Side-chain changes in a nanobody designed against archease

The target was the protein archease from Candidatus Thermoplasmatota, possibly a single domain of it: MDYRLFEHTADIGVEAYGSTIEEAFENAAKGMFSIITNGSRIEPKEKRVINLAIDSDEEQVLVDWLSELLYINDVEGLVFGDFKVSIGKEFTGEAWGEKYDREKHGYGTEIKAVTYHMLQIKRNKKGFKIRVLFDI

The starting binder was a nanobody (VHH): EVQLVESGGGVVQPGGSLRLSCAASGSLSNAILMYWYRQAAGIERELIATILNGGNTTYVDSVKGRFTISRDNSENTMYLQMNSLRAEDTGLYYCAALINIGGKFKMYWGQGTLVTVSS

Computed backbone of the complex, before any changes:
Amino acid sequence: MDYRLFEHTADIGVEAYGSTIEEAFENAAKGMFSIITNGSRIEPKEKRVINLAIDSDEEQVLVDWLSELLYINDVEGLVFGDFKVSIGKEFTGEAWGEKYDREKHGYGTEIKAVTYHMLQIKRNKKGFKIRVLFDI
Amino acid sequence: EVQLVESGGGVVQPGGSLRLSCAASGSLSNAILMYWYRQAAGIERELIATILNGGNTTYVDSVKGRFTISRDNSENTMYLQMNSLRAEDTGLYYCAALINIGGKFKMYWGQGTLVTVSS
Repeated sequence: MDYRLFEHTADIGVEAYGSTIEEAFENAAKGMFSIITNGSRIEPKEKRVINLAIDSDEEQVLVDWLSELLYINDVEGLVFGDFKVSIGKEFTGEAWGEKYDREKHGYGTEIKAVTYHMLQIKRNKKGFKIRVLFDI
Repeated sequence: EVQLVESGGGVVQPGGSLRLSCAASGSLSNAILMYWYRQAAGIERELIATILNGGNTTYVDSVKGRFTISRDNSENTMYLQMNSLRAEDTGLYYCAALINIGGKFKMYWGQGTLVTVSS
């Protein structure tokens, strides 16, 4: 199970899961773009690489990861559906997607920002759970 | 307002099969994700399968390879094909959909259909 979506008042969020923190970050990004594309299929035609400095605060790295993807979406018109995250001395995120196409991807929802409201990363026996709320 | 109605539950022997349906009273074209949940007695409701509007699916490990989720937006219906049923699969099965109506998201739930796996 990769993620589910949830509503909160006028906004929408992602609850993402992973056996590793990297998988949870990947699945949070999948959930975010499912909102933007109304759940449509996204073909891996173009690749972008995101490098981030790692601070000790995992929540800030998560916000930076998702916010950088939103920035690329806003500036380049790309939507992403496949991801690979590596967390070591540095954070590296790879994203594969394509140009947004209204006929293919339908009418989705613009995400204005990743918020810190209700933001959490939890570890349990099954792995990691992320909750993140988006400003729409 | 969209209503979801499950059907197809019943009593079946271990190793048997059932197909659940979830009929929507309105269009599913703006249902970003649809879900099957199940709830066994004394346990919290468990998400077991998802399907995106574009057709991509995910499953929990306990049902992967045995259950198949599908949706037909032209018929406003989602399905769950359950094969190789086990006693542990007994429970109340709910469908749910997250639907975008005019830029607002709302989760819609069915009332559930009972599946009993017993010899």

The site covered the target's N-terminal stretch from Met1 to Glu7, the loop from Asn38 to Arg41, and nearby residues including Ile12, Thr109 and Ile136. Numbering is sequential along each chain and follows no antibody scheme. All structures and outcomes here were computed rather than measured, so every effect on binding is a prediction.

The first variant carried N53R in CDR2, where Asn53 hydrogen-bonded to the backbone of target Asn38 and rested against Gly39. It was a far poorer predicted binder than the starting design, which remained the current lead. No reliable binding pose emerged. A short amide can bond to a backbone at close range, and the long, charged arginine probably could not fit the same space.

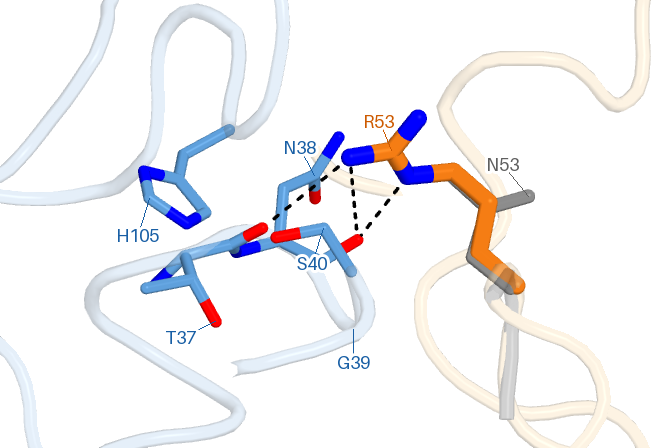
N53R beside target Asn38, Gly39 and Ser40, with the old side chain in gray, the new one in orange and target residues in blue. Only one of the repeated predictions is pictured each time, with dashes for its possible hydrogen bonds; the text follows the consensus of the predictions, so the two can differ.

The next variant combined L52F with N53R, replacing neighbors that both lay against target Gly39. This too was a much poorer predicted binder, and it could not be placed on the target with confidence. Since N53R had done the same alone, the result said little about phenylalanine at position 52.

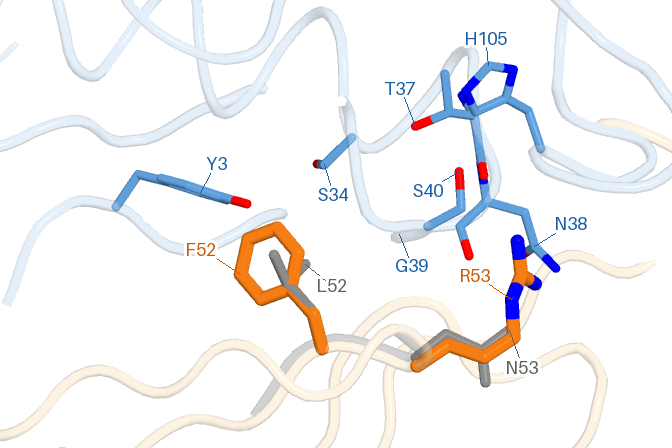
L52F and N53R laid onto the earlier pose, near target Tyr3, Asn38 and Gly39.

T58D in CDR2 came together with M107I in CDR3. Thr58 had touched target Met1 and Asp2, while the backbone of Met107 hydrogen-bonded to target Glu7. The pair gave a far better predicted binder and became the current lead. Asp58 stayed against Met1 and added a hydrogen bond to the Asp2 backbone, whereas Ile107 only grazed Glu7. The new bond may have secured the target's N-terminus well enough to outweigh the repulsion between the two aspartates, but neither change was tested alone.

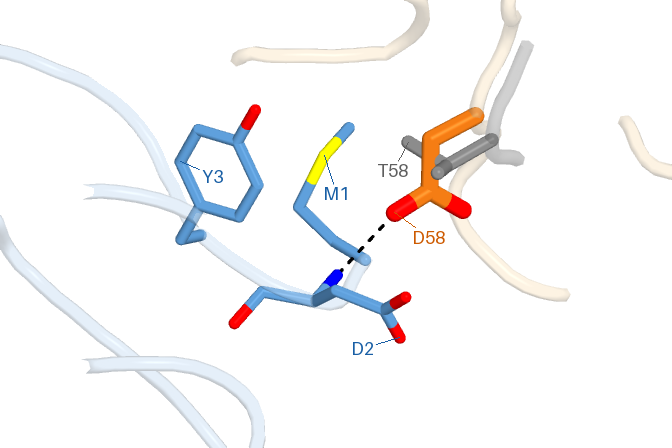
T58D beside target Met1, Asp2 and Tyr3.

G54L put a side chain on a CDR2 glycine whose backbone hydrogen-bonded to target Arg41 and to the backbone of Gly39. The result was a far poorer predicted binder than the current lead, with no dependable pose. Glycine allows close approach and unusual backbone angles, and leucine may have interfered with either.

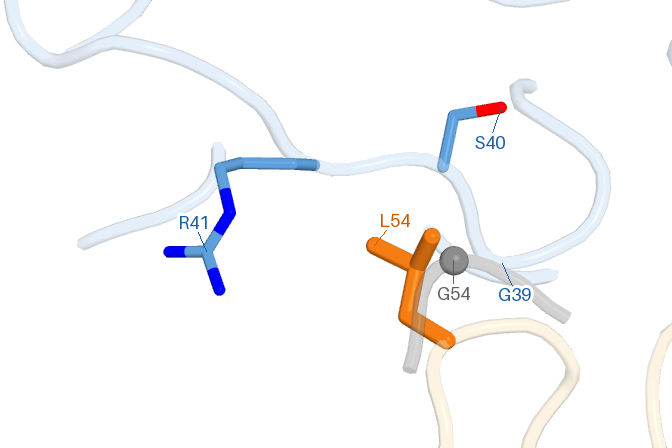
G54L next to target Gly39, Ser40 and Arg41.

N53Y and D58W placed aromatic rings at two CDR2 positions that had bonded to the target backbone, Asn53 at Asn38 and Asp58 at Asp2. This variant was a much poorer predicted binder, and its position on the target was uncertain. Both changes swapped a compact polar group for a bulky ring, so either could have disrupted the fit.

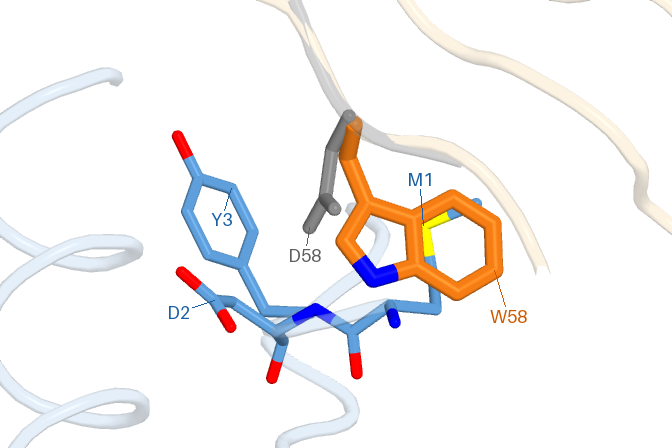
D58W superimposed on the earlier pose, with target Met1, Asp2 and Tyr3.

Another variant paired N30H in CDR1 with Y59M in CDR2. Asn30 had only brushed target Asn38, and Tyr59 shared a backbone-to-backbone hydrogen bond with target Met1. Predicted binding was about the same, so the current lead was kept. His30 lightly touched target Asn38 and Tyr107, Met59 retained only faint contact with Met1, and binder Ile32 settled against target Ser34. Either the bond to Met1 mattered little or small gains offset its loss.

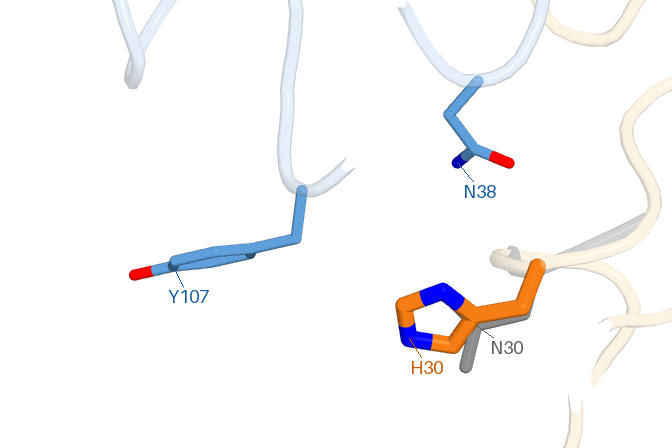
N30H near target Asn38 and Tyr107.

D58E added a methylene group to the aspartate that lay against target Met1 and bonded to the Asp2 backbone. That was enough to make a far poorer predicted binder. Glu58 kept both interactions, remained near the like charge of Asp2, and now also pressed against that residue. These contacts do not explain so large a drop, although the longer chain may have held its charge less favorably.

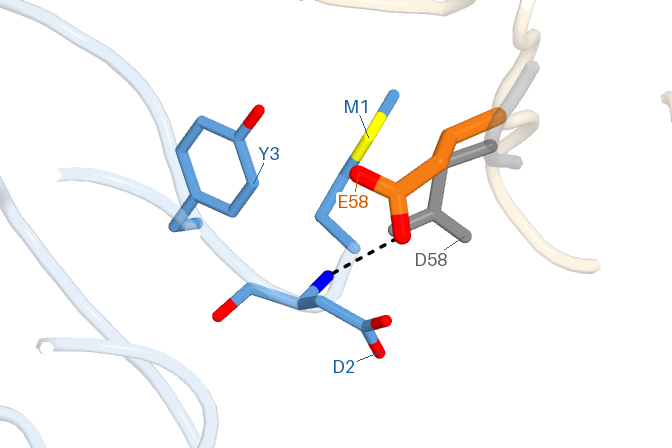
D58E alongside target Met1, Asp2 and Tyr3.

D58I and F105L were tried together. Asp58 had bonded to the target's N-terminal backbone, and Phe105 in CDR3 had covered a largely hydrophobic patch including target Ile12 and Ile136. A much poorer predicted binder resulted, with no well-defined complex. An isoleucine side chain cannot hydrogen-bond and leucine offers less surface than phenylalanine, so both changes were plausible causes.

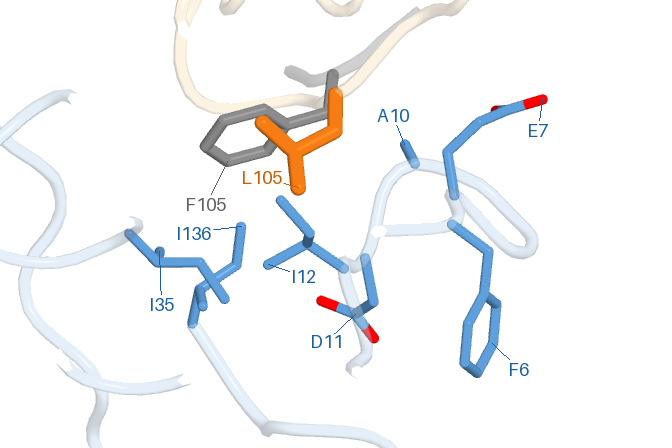
F105L laid onto the earlier pose, among target residues including Ile12, Ile35 and Ile136.

I32V trimmed a methyl group from a CDR1 residue that touched target Leu5 and Asn38. The variant was a better predicted binder and became the current lead, carrying T58D and M107I with it. Val32 kept only the Asn38 contact, but the surrounding interface adjusted. Binder Asn30 gained a hydrogen bond to target Asn38 as binder Ser29 lost its own, Tyr35 came against target Arg4, and Asn53 formed a backbone-to-backbone bond with target Gly39. The smaller side chain may have let CDR1 and CDR2 sit more snugly on the target loop.

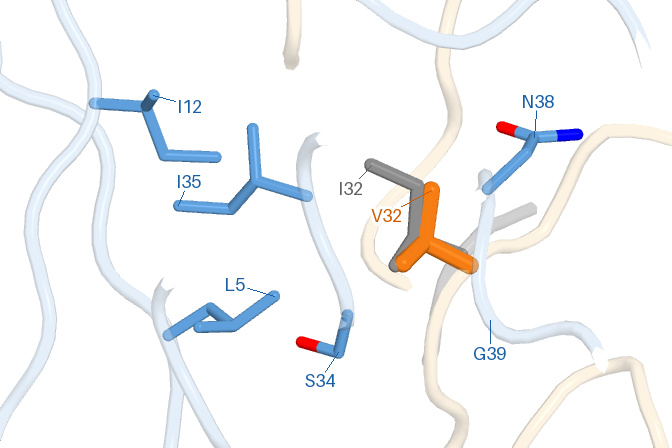
I32V with target Leu5, Ser34, Ile35 and Asn38.

L33Y and N100H followed. Leu33 in CDR1 had rested on target Tyr3 and Leu5, and Asn100 in CDR3 had hydrogen-bonded to target Asn38 and Thr109. Compared with the new lead, this was a far poorer predicted binder. Tyr33 lay on target Arg4 and Leu5, while binder Tyr35 lost both its Arg4 contact and its bond to the Leu5 backbone. His100 still bonded to Thr109, but neither it nor binder Asn30 bonded to Asn38. The larger ring at position 33 may have displaced Tyr35, though the histidine could also have contributed.

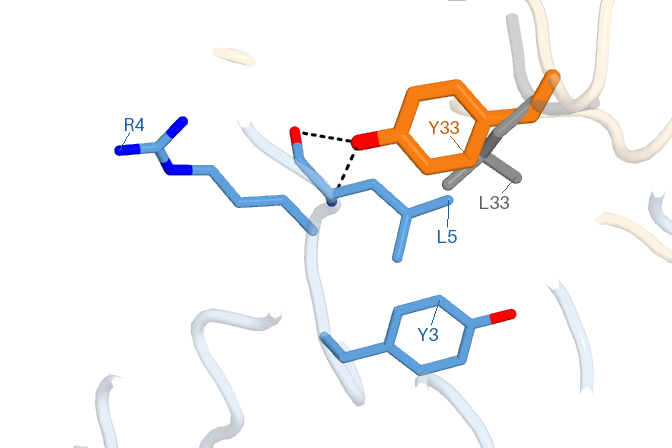
L33Y against target Tyr3, Arg4 and Leu5.

G54N introduced a small polar side chain at the glycine whose backbone bonded to target Gly39 and Arg41. It produced a much poorer predicted binder that lacked a convincing pose. Asparagine often tolerates the backbone angles of glycine, so its failure alongside leucine suggested that there was little room for a side chain here.

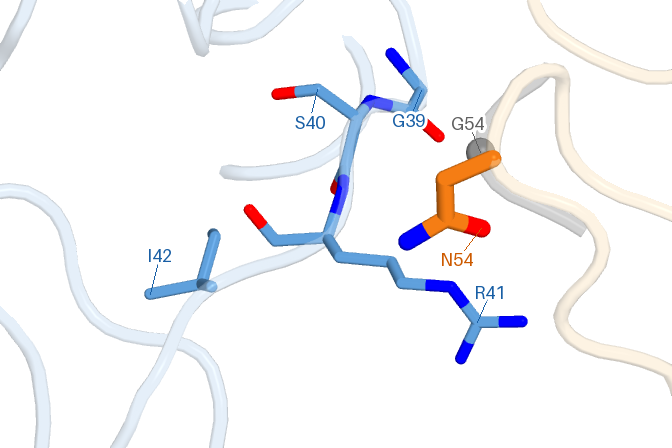
G54N superimposed on the earlier pose, beside target Gly39, Ser40, Arg41 and Ile42.

S29T was combined with N53S. Ser29 in CDR1 made only glancing contact with target Asn38, whereas Asn53 bonded to the backbones of Asn38 and Gly39 and nestled against the glycine. The combination was a far poorer predicted binder. Thr29 had no consistent contact, and binder Asn30 lost its bond to Asn38. Ser53 still bonded to both target residues, but without the close packing or the backbone-to-backbone bond at Gly39. Polarity alone may therefore be insufficient at position 53, although S29T could share the blame.

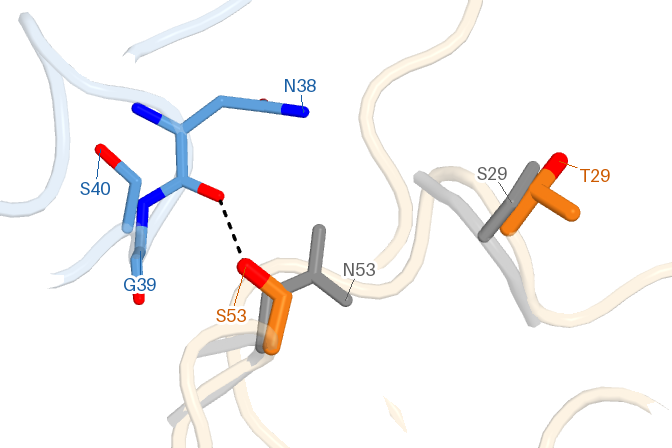
N53S and S29T with target Asn38, Gly39 and Ser40.

V32S and D58M replaced the valine lying on target Asn38 and the aspartate bonded to the target Asp2 backbone. Together they made a poorer predicted binder. Ser32 stayed against Asn38 and hydrogen-bonded to it, but binder Asn30 and Asn100 lost their bonds to that residue, and Tyr35 left target Arg4. Met58 spread over target Met1, Asp2 and Tyr3 without the backbone bond. The new contacts and the removal of a like charge apparently did not cover these losses.

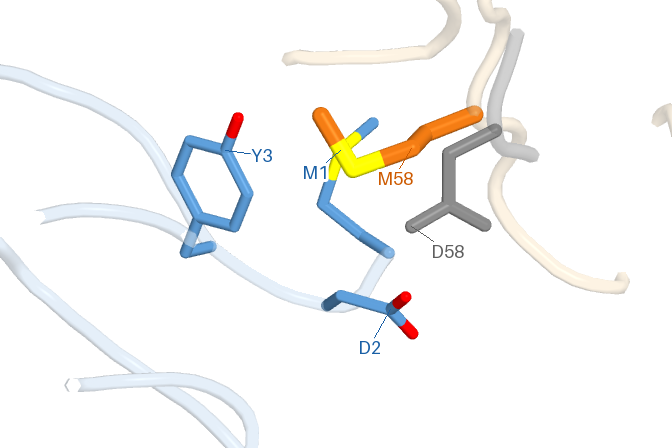
D58M next to target Met1, Asp2 and Tyr3.

Y35W and Y59L altered two tyrosines facing the target's N-terminal stretch. Tyr35 had leaned on Arg4 and bonded to the Leu5 backbone, and the backbone of Tyr59 had bonded to that of Met1. This variant was a much poorer predicted binder, and it adopted a different pose. Trp35 still bonded to Leu5 but now lay against target Phe6, Glu7 and Ile12, while Leu59 just reached Arg4. Because position 59 had accepted methionine earlier, the bulky tryptophan was the likelier cause, though it was not tested alone.

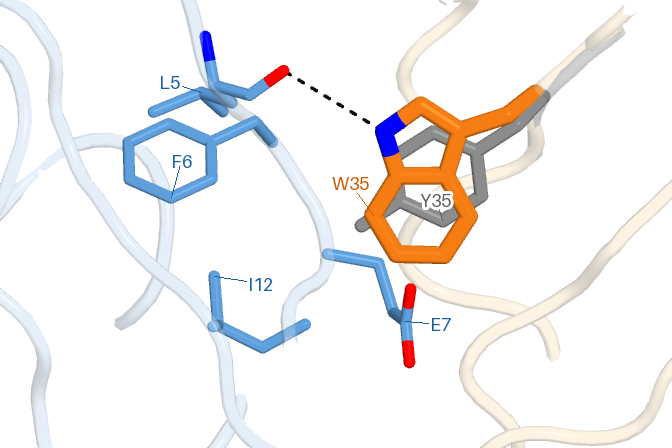
Y35W with the old binder laid onto the new pose, near target Leu5, Phe6, Glu7 and Ile12.

S29F put an aromatic ring in place of the serine that skimmed target Asn38. The change yielded a poorer predicted binder. Phe29 bonded to Asn38 through its backbone, and its ring found nothing on the target to rest on. Binder Lys106 and Ile107 gained contact with target Glu7, but Asn30 and Asn100 lost their bonds to Asn38, and Asn53 lost its backbone bond to target Gly39. The binder seemed to have traded part of its hold on the loop for less useful contacts at Glu7.

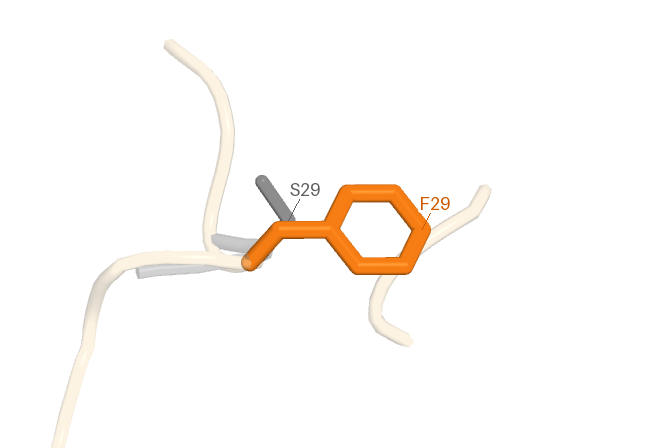
S29F, with no target residue close enough to be drawn.

Y59W was paired with F105I. Tyr59 had its backbone bond to target Met1, and Phe105 sat among target Ile12, Ile35, Thr109 and Ile136. The variant was a far poorer predicted binder than the current lead. Trp59 hardly touched Met1, Ile105 reached only Ile12, and binder Asn100 lost its bond to target Asn38. Isoleucine was probably too small to span the patch, although an effect of the tryptophan could not be excluded.

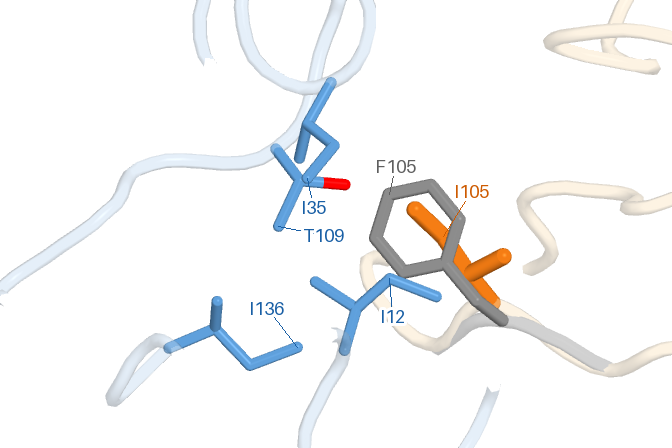
F105I among target Ile12, Ile35, Thr109 and Ile136.

The best design overall carried I32V, T58D and M107I. It was a far better predicted binder than the starting design, and its interface was modeled with confidence. Its sequence was: EVQLVESGGGVVQPGGSLRLSCAASGSLSNAVLMYWYRQAAGIERELIATILNGGNTDYVDSVKGRFTISRDNSENTMYLQMNSLRAEDTGLYYCAALINIGGKFKIYWGQGTLVTVSS

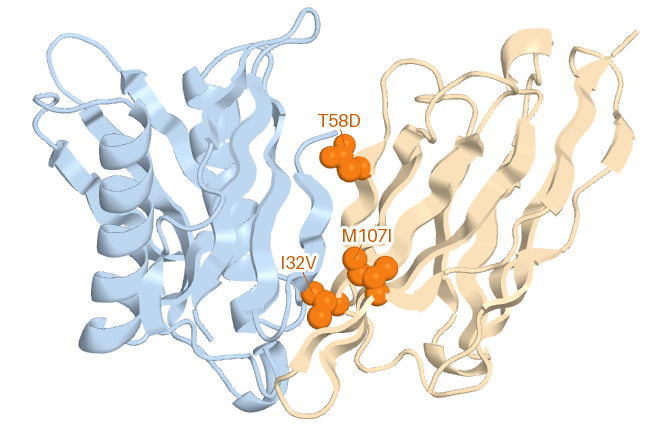
The whole final complex, with the target in pale blue, the binder in pale orange and the side chains changed by I32V, T58D and M107I as orange spheres.

The predictions favored compact residues against the target's Asn38 to Arg41 loop. Binder Asn53 and Gly54 carried the close backbone contacts there, and every variant that replaced either was a far poorer predicted binder. Valine was preferred to isoleucine at position 32, with the amides of Asn30 and Asn100 bonding to target Asn38.

Along the target's N-terminal stretch, the models favored a short hydrogen-bond acceptor at binder position 58, where aspartate did far better than glutamate. They also retained the aliphatic Leu33 on target Tyr3 and Leu5, and Tyr35 bonded to the Leu5 backbone. The hydrophobic patch around target Ile12 appeared to suit the aromatic ring of Phe105. The evidence for positions 33, 35, 100 and 105 came only from paired changes, as did the apparent tolerance at 30 and 59, and the separate value of Ile107 remained unknown. The predictions argued against adding a side chain at 54 or bulk at 29, 53 and 58, and more tentatively against enlarging 33 or 35 or shrinking 105.